The target is a DUF1376 domain-containing protein from Oxalobacteraceae.

Target sequence: MVATRKKKADIWMPLYVSDYLAATMHLSAEQHGAYLLLLMVAWKSEGRLPNDPVQLQAISRLNPVRWKANEAALKAFFFVTSEYWINNRLREELAKANRITEAKARSGRKGAAARWQIDGERMPN

Starting nanobody, numbered sequentially along the chain: QVQLVETGGGLVQPGGSLRLSCTASGFDFSINAMTWYRQAPGKQRELVAVISSSGSDTNYTDSVRGRFTISRDNTKNMVYLQMNSLKPEDTAVYYCNVGGTGSWGQGTQVTVSS

Predicted structure:
């Protein structure tokens, strides 16, 4: 059985300010808000979103009229297949974040000294 | 297997024009938006232009708006960047891209100098 476990993706998401600003100079505030919501859900969903307008509208909090007006600008940040909108940068960053979490759990040395903030999962080892 | 091949770069004088082409393969081109980026030495790669999957919606970074035109031909799996009124600050390697990061070609060098 594959048990659900807490990942770093459920707690924080890296946002590289310079990269984000350089890639989004053309977006409106509405589009930034929608894009951020899509990114956060994709971050929690292995870097991908369902290619389903109803679900994407719900995630981005855009009604159908606003979705239609903004879809093209938002879609441009994803690799689209028949089933998914995929953000490859997020998948790369998610894989990196998971490796760091695994390394810290395996170390054990820092776990004993760092008791100030832990997400409540049992310490491995 | 995404492959992106950029061509059409070169050396041009200020005020000149170039037309860049990108041939795409290994994915469903017709349902994906396409983007041109550029990277000058020592700088971050930056967005230049974006075109929707149908070609009906385009947008540009402010520094190129009115001078550059992005277009696509879905029957040939090609995207283009027409660059007019070129300036020295347009000097960079130009890349086409699909879906943000992760799928980059070799790029094509554009050099604008007198």

All structures and changes in binding described here are computed predictions, not measurements.

Round 1 gives the nanobody tryptophan in place of Thr101 and phenylalanine in place of Ser103, and the pair is predicted to stabilize the complex. Of these CDR3 residues, the threonine only grazed the target's Arg89, and the serine had no steady partner. Now Trp101 lies against Arg89 and Phe103 against the target's Phe79, while the nanobody's Tyr37 gains contact with the target's Ala23. Broad rings probably suit both arginine's flat end and another ring. This design becomes the reference for subsequent mutations.

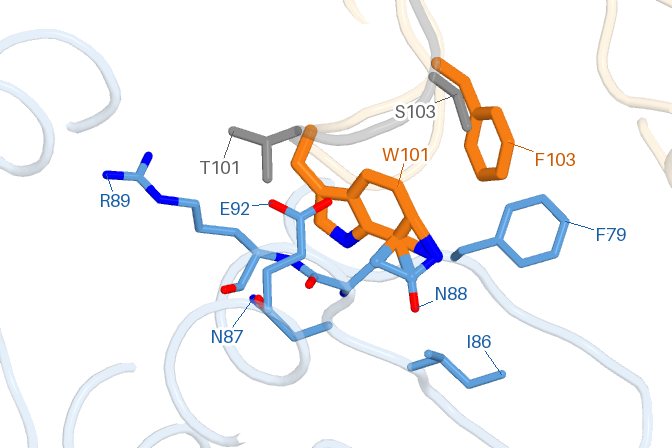
Trp101 and Phe103 near the target's Phe79, Asn88 and Arg89, with old side chains gray, new ones orange and target residues blue. In every panel, a dashed line is a polar contact in that particular model; the text follows the consensus of the predictions, so the two can differ.

Round 2 tries arginine in place of Asn32 and tyrosine in place of Phe103. The design ranks far lower and cannot be placed reliably on the target. In the reference, Asn32 of CDR1 hydrogen-bonds to the backbone of the target's Val80. A long arginine may be unable to copy that bond, although the hydroxyl added at 103 could also matter.

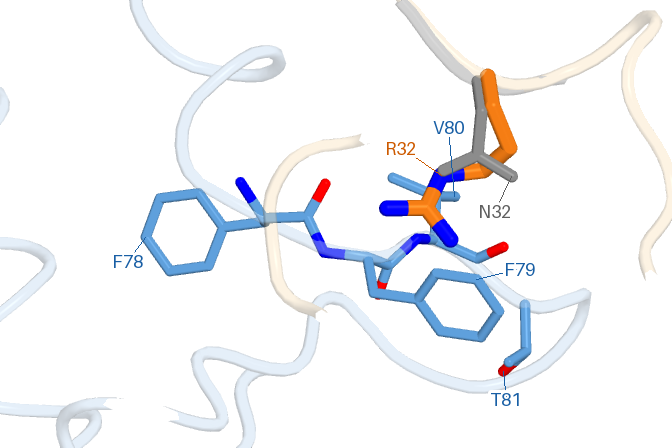
Arginine in place of Asn32, overlaid on the reference pose near the target's Phe79 and Val80.

With arginine in place of Phe27 and phenylalanine in place of Asn32, round 3 is predicted to diminish binding sharply. No dependable pose emerges. The CDR1 ring that met the target's Phe79 gives way to a charged chain, and phenylalanine cannot supply asparagine's side-chain hydrogen bond. Either loss could be responsible.

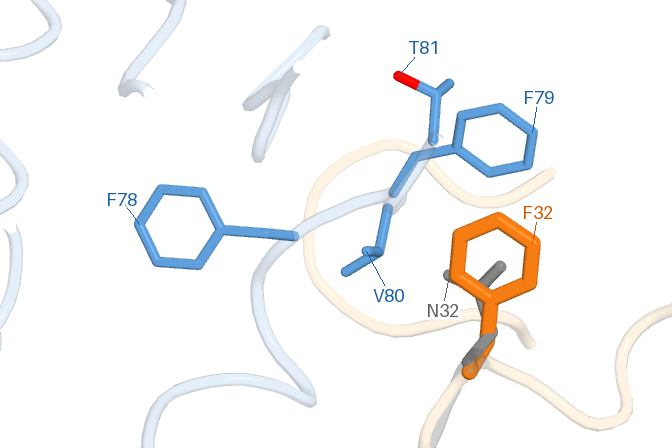
Phenylalanine in place of Asn32, overlaid on the reference pose beside the target's Val80.

Round 4 puts phenylalanine in place of Val98 and arginine in place of Phe103, which is predicted to destabilize the complex severely. Phe98 still meets the target's Phe79, but Arg103 leaves it and only brushes the target's Pro124. The nanobody shifts, and its Val2 also loses Phe79. New backbone hydrogen bonds from its Gly99 and Gly100 apparently do not make up for the disturbed nonpolar cluster.

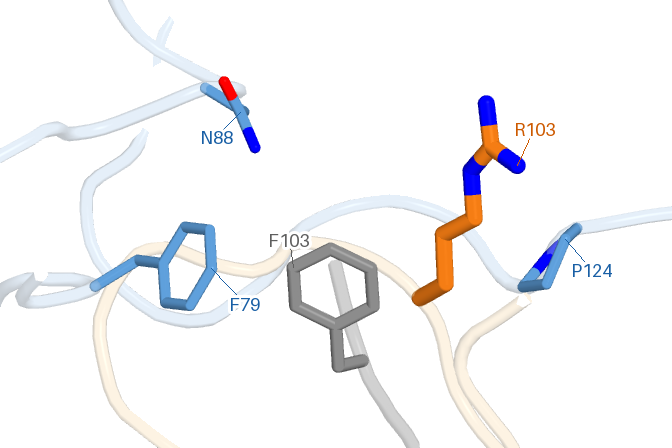
Arginine in place of Phe103, with the target's Phe79, Asn88 and Pro124.

Valine in place of Ser53 and asparagine in place of Gly99 come in round 5, and the design ranks much lower. Its position on the target is uncertain. In the reference, Ser53 of CDR2 skims the target's Lys75, and Gly99 runs along the target from Ala76 to Phe79. There may be little room for a side chain at 99.

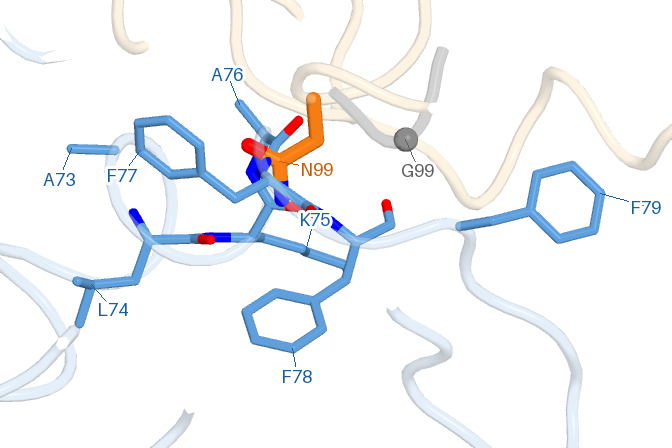
Asparagine in place of Gly99, overlaid on the reference pose along the target's Ala73 to Phe79.

Round 6 brings methionine in place of Phe27 and histidine in place of Asn59, leaving predicted binding about the same. Methionine, also nonpolar, keeps the contact with the target's Phe79, and His59 sits more firmly against the target's His26. However, the nanobody's Tyr37 and Leu47 lose the target's Ala23 and His26, respectively. Gains and losses may cancel, and the round 1 design remains the reference.

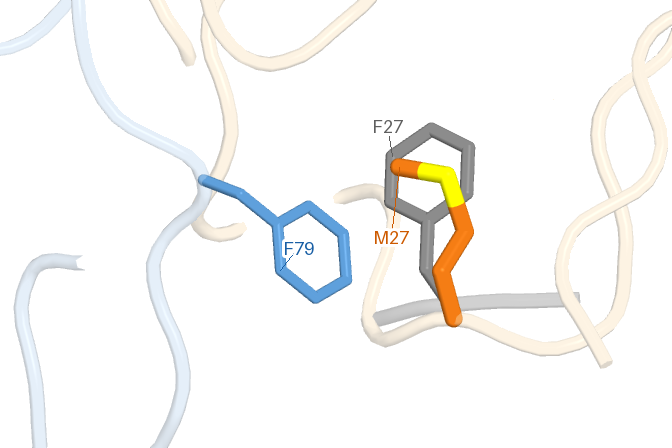
Methionine in place of Phe27, beside the target's Phe79.

In round 7, leucine in place of Phe27 and glutamine in place of Gly100 are predicted to diminish binding greatly. The model finds no trustworthy arrangement. Leucine keeps position 27 nonpolar, as methionine did, so suspicion leans toward glutamine, which adds bulk where glycine just reached the target's Ala76 and Phe77. Leucine's branched shape cannot be ruled out.

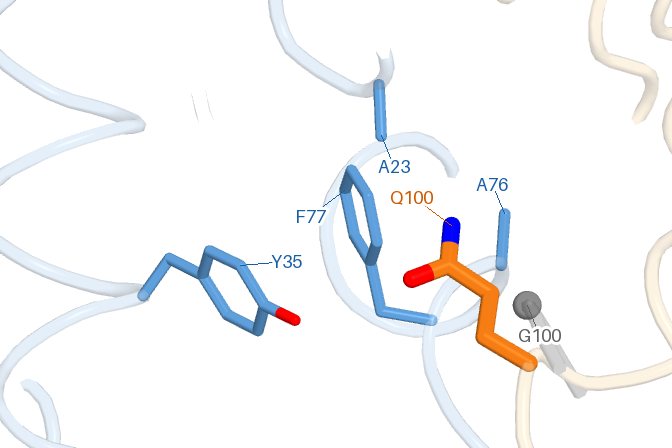
Glutamine in place of Gly100, overlaid on the reference pose near the target's Ala76 and Phe77.

Round 8 introduces leucine in place of Ile31 and tryptophan in place of Asp57, and is predicted to boost binding. Leu31 keeps the target's Thr81 but, in this model, loses Val80. In CDR2, aspartate met only the target's Ala72, whereas Trp57 covers Ala73 too. Alanines offer a charge no partner, so a broad ring plausibly suits them better. Both mutations enter the reference.

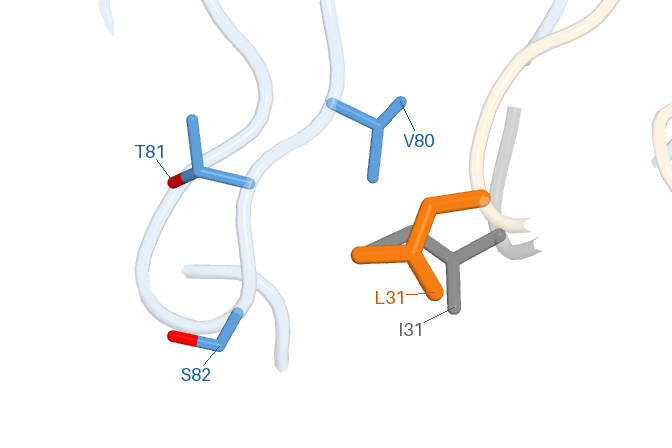
Leucine in place of Ile31, with the target's Val80, Thr81 and Ser82.

Round 9, with asparagine in place of Ser52 and alanine in place of Val98, ranks far below this reference. Position 52 stays in marginal contact with the target's Ala72. Alanine, however, no longer reaches the target's Phe79 as valine did, and the resulting gap seems the likelier cause.

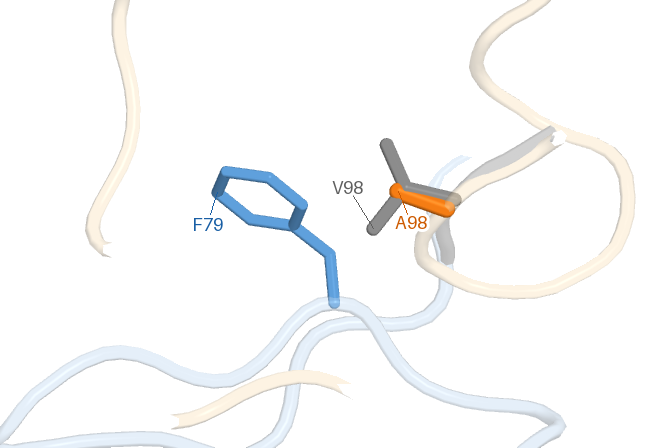
Alanine in place of Val98, near the target's Phe79.

Round 10 has isoleucine in place of Ala33 and methionine in place of Trp57, and a large destabilization of the complex is predicted. Where Ala33 touched the target's Ala76, isoleucine also meets Ala72 and Lys75, but the pose shifts and Met57 has no lasting contact. The extra bulk may displace the nanobody, or the lost ring may be the main cost.

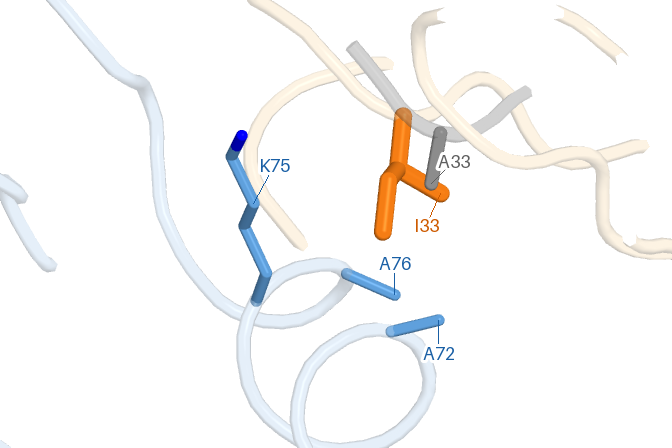
Isoleucine in place of Ala33, with the target's Ala72, Lys75 and Ala76.

Arginine in place of Ser53 and leucine in place of Phe103 are predicted to diminish binding in round 11. Arg53 brings a positive charge close to the target's positive Lys75. Leu103 retains the target's Phe79 but misses Asn88, which phenylalanine reaches in the current reference. Repulsion and reduced coverage may both contribute.

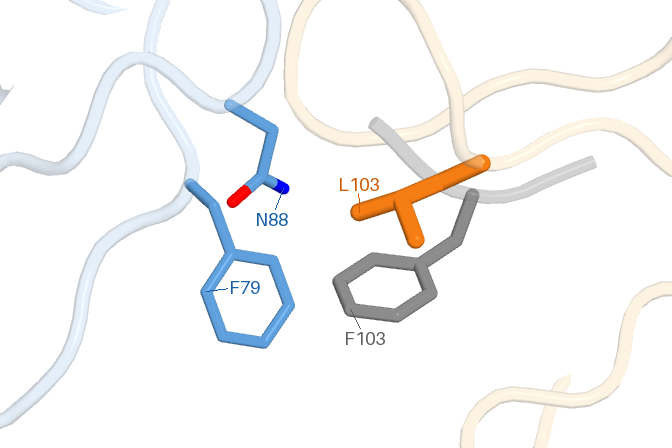
Leucine in place of Phe103, with the target's Phe79 and Asn88.

Round 12 tests tyrosine in place of Leu31 and tryptophan in place of Phe103, and ranks lower. Tyr31 spreads beyond the target's Thr81 to Val80 and Ser82, while Trp103 keeps phenylalanine's partners. The contacts do not explain the decline, so touching more of the target is no guarantee.

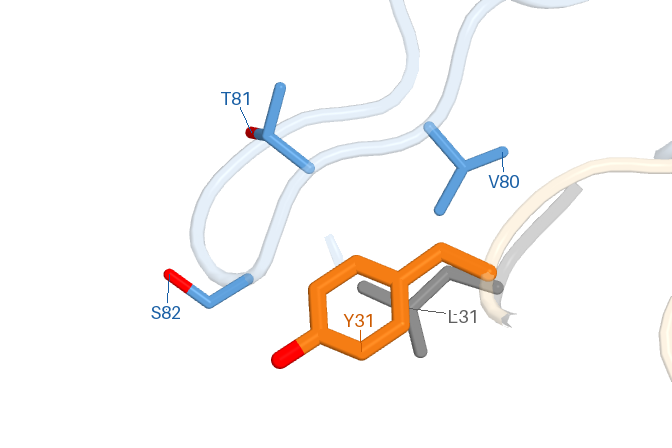
Tyrosine in place of Leu31, with the target's Val80, Thr81 and Ser82.

In round 13, asparagine in place of Leu31 and proline in place of Gly102 are predicted to destabilize the complex greatly. The pose is left unresolved. Asparagine removes a nonpolar partner for the target's Thr81, and proline restricts CDR3 where glycine lightly touched the target's Asn88. Either could upset the fit.

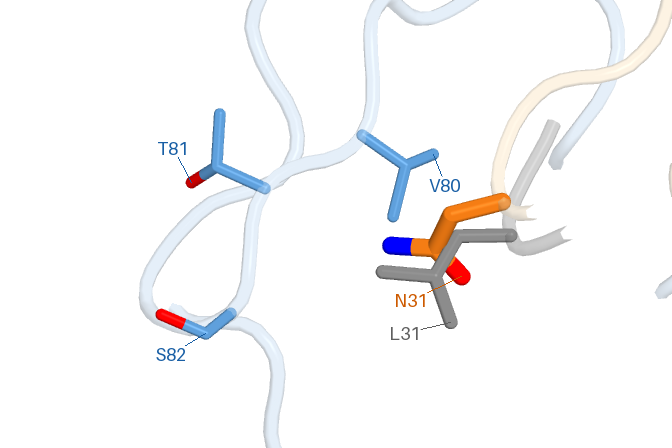
Asparagine in place of Leu31, overlaid on the reference pose near the target's Val80, Thr81 and Ser82.

Round 14 uses isoleucine in place of Val50 and threonine in place of Asn59, and the design ranks higher. Valine hardly reached the target's His26, but the longer isoleucine rests against it, and Thr59 preserves asparagine's contact there. The added nonpolar surface from CDR2 probably fits the histidine ring better. This becomes the reference.

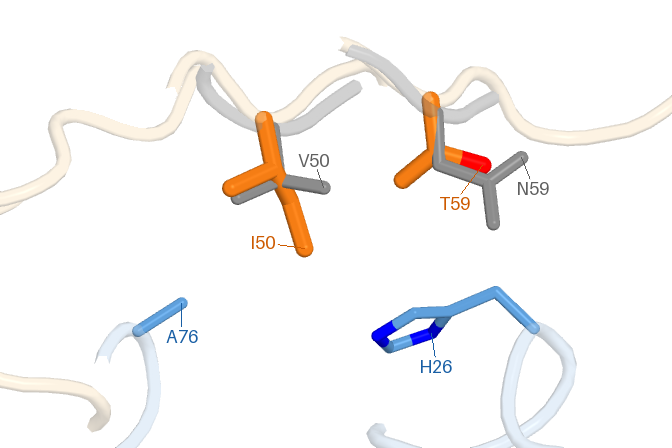
Isoleucine in place of Val50 and threonine in place of Asn59, with the target's His26 and Ala76.

For round 15, with asparagine in place of Leu31 and alanine in place of Gly99, the prediction is greatly diminished binding. Leu31 meets both Val80 and Thr81 of the target in this reference, whereas Asn31 hydrogen-bonds to the target's Lys75 in a shifted pose. Ala99 touches the target's Ala76, and CDR3 gains backbone hydrogen bonds, but Trp101 moves from the target's Arg89 to Phe79, which Phe103 loses. Even a methyl group at 99 may be disruptive, though Asn31 has now appeared in two steep declines.

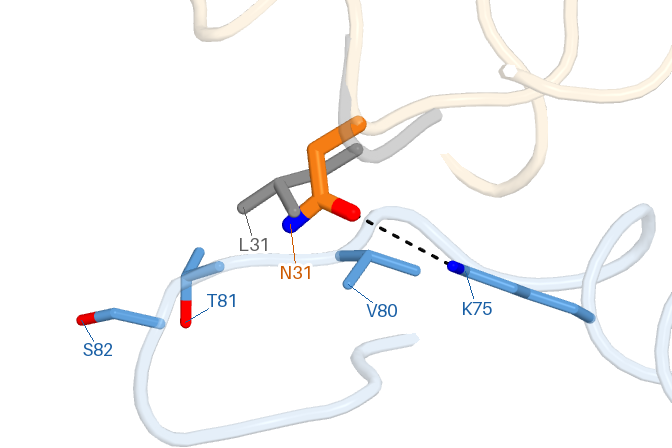
Asparagine in place of Leu31, with the target's Lys75, Val80, Thr81 and Ser82.

Round 16 combines glutamate in place of Gly100 with tyrosine in place of Trp101, and is predicted to destabilize the complex. Glu100 presses against the target's Phe77, so a side chain can fit here, although a charge is probably a poor match for that ring. Tyr101 meets the target's Phe79 and Asn88, giving up tryptophan's contact with Arg89.

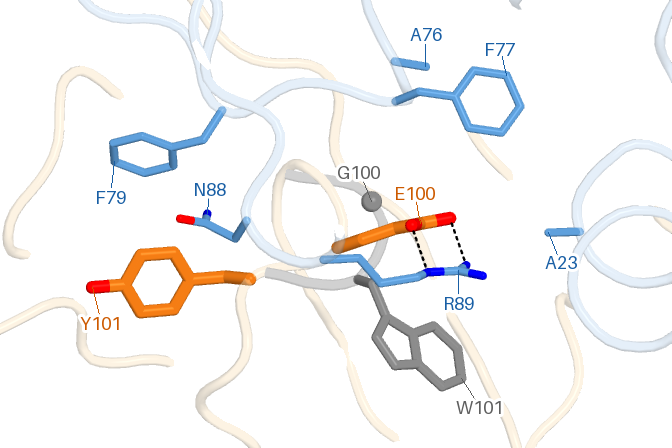
Glutamate in place of Gly100 and tyrosine in place of Trp101, with the target's Phe77, Phe79, Asn88 and Arg89.

Tyrosine in place of Ser53 and serine in place of Thr59 rank lower in round 17. Tyr53 gains a firmer contact with the target's Lys75, but Ser59 scarcely reaches the target's His26. Losing threonine's methyl group may cost more than the ring adds.

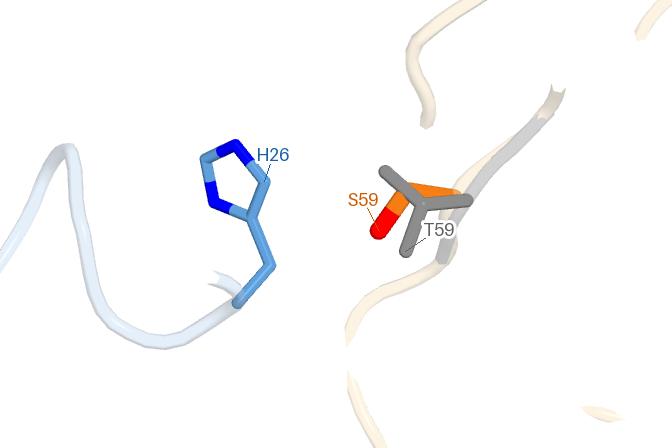
Serine in place of Thr59, near the target's His26.

Round 18 sets proline in place of Ile50 and serine in place of Gly100, and is predicted to diminish binding steeply. No credible pose is found. Proline removes the isoleucine that met the target's His26 and may distort the nanobody's strand, while serine may constrain CDR3 beside the target's Ala76 and Phe77.

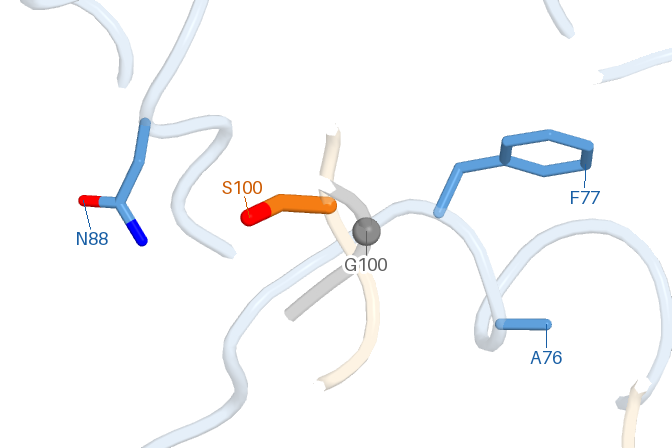
Serine in place of Gly100, overlaid on the reference pose near the target's Ala76, Phe77 and Asn88.

The round 14 design is the best overall. It carries Leu31, Ile50, Trp57, Thr59, Trp101 and Phe103, ranks far higher than the starting nanobody, and has a confidently predicted interface.

Final nanobody: QVQLVETGGGLVQPGGSLRLSCTASGFDFSLNAMTWYRQAPGKQRELVAIISSSGSWTTYTDSVRGRFTISRDNTKNMVYLQMNSLKPEDTAVYYCNVGGWGFWGQGTQVTVSS

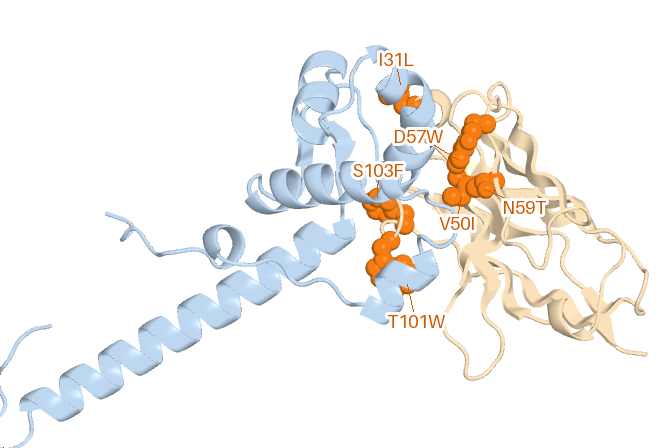
The final complex, with the target pale blue, the nanobody pale orange and side chains that differ from the start as orange spheres.

The predictions favor a binder that surrounds the target's Phe79 with nonpolar side chains, here Val2, Phe27, Val98 and Phe103, with methionine apparently tolerated at 27. They also favor tryptophan at 101 against the target's Arg89 and at 57 over its Ala72 and Ala73. The target's His26 is well served by the binder's Leu47, Ile50 and Thr59, and its Val80 and Thr81 by an aliphatic residue at 31. The binder's Asn32 and Gln44 supply hydrogen bonds to the target's Val80 backbone and Asp19, respectively.

The predictions lean toward keeping binder positions 33 and 53 small and retaining glycine at 99, 100 and 102. They disfavor charges beside the target's Phe79, a positive charge near its Lys75, and proline at binder position 50 or 102. Because mutations always came in pairs, each preference for a single position remains an inference.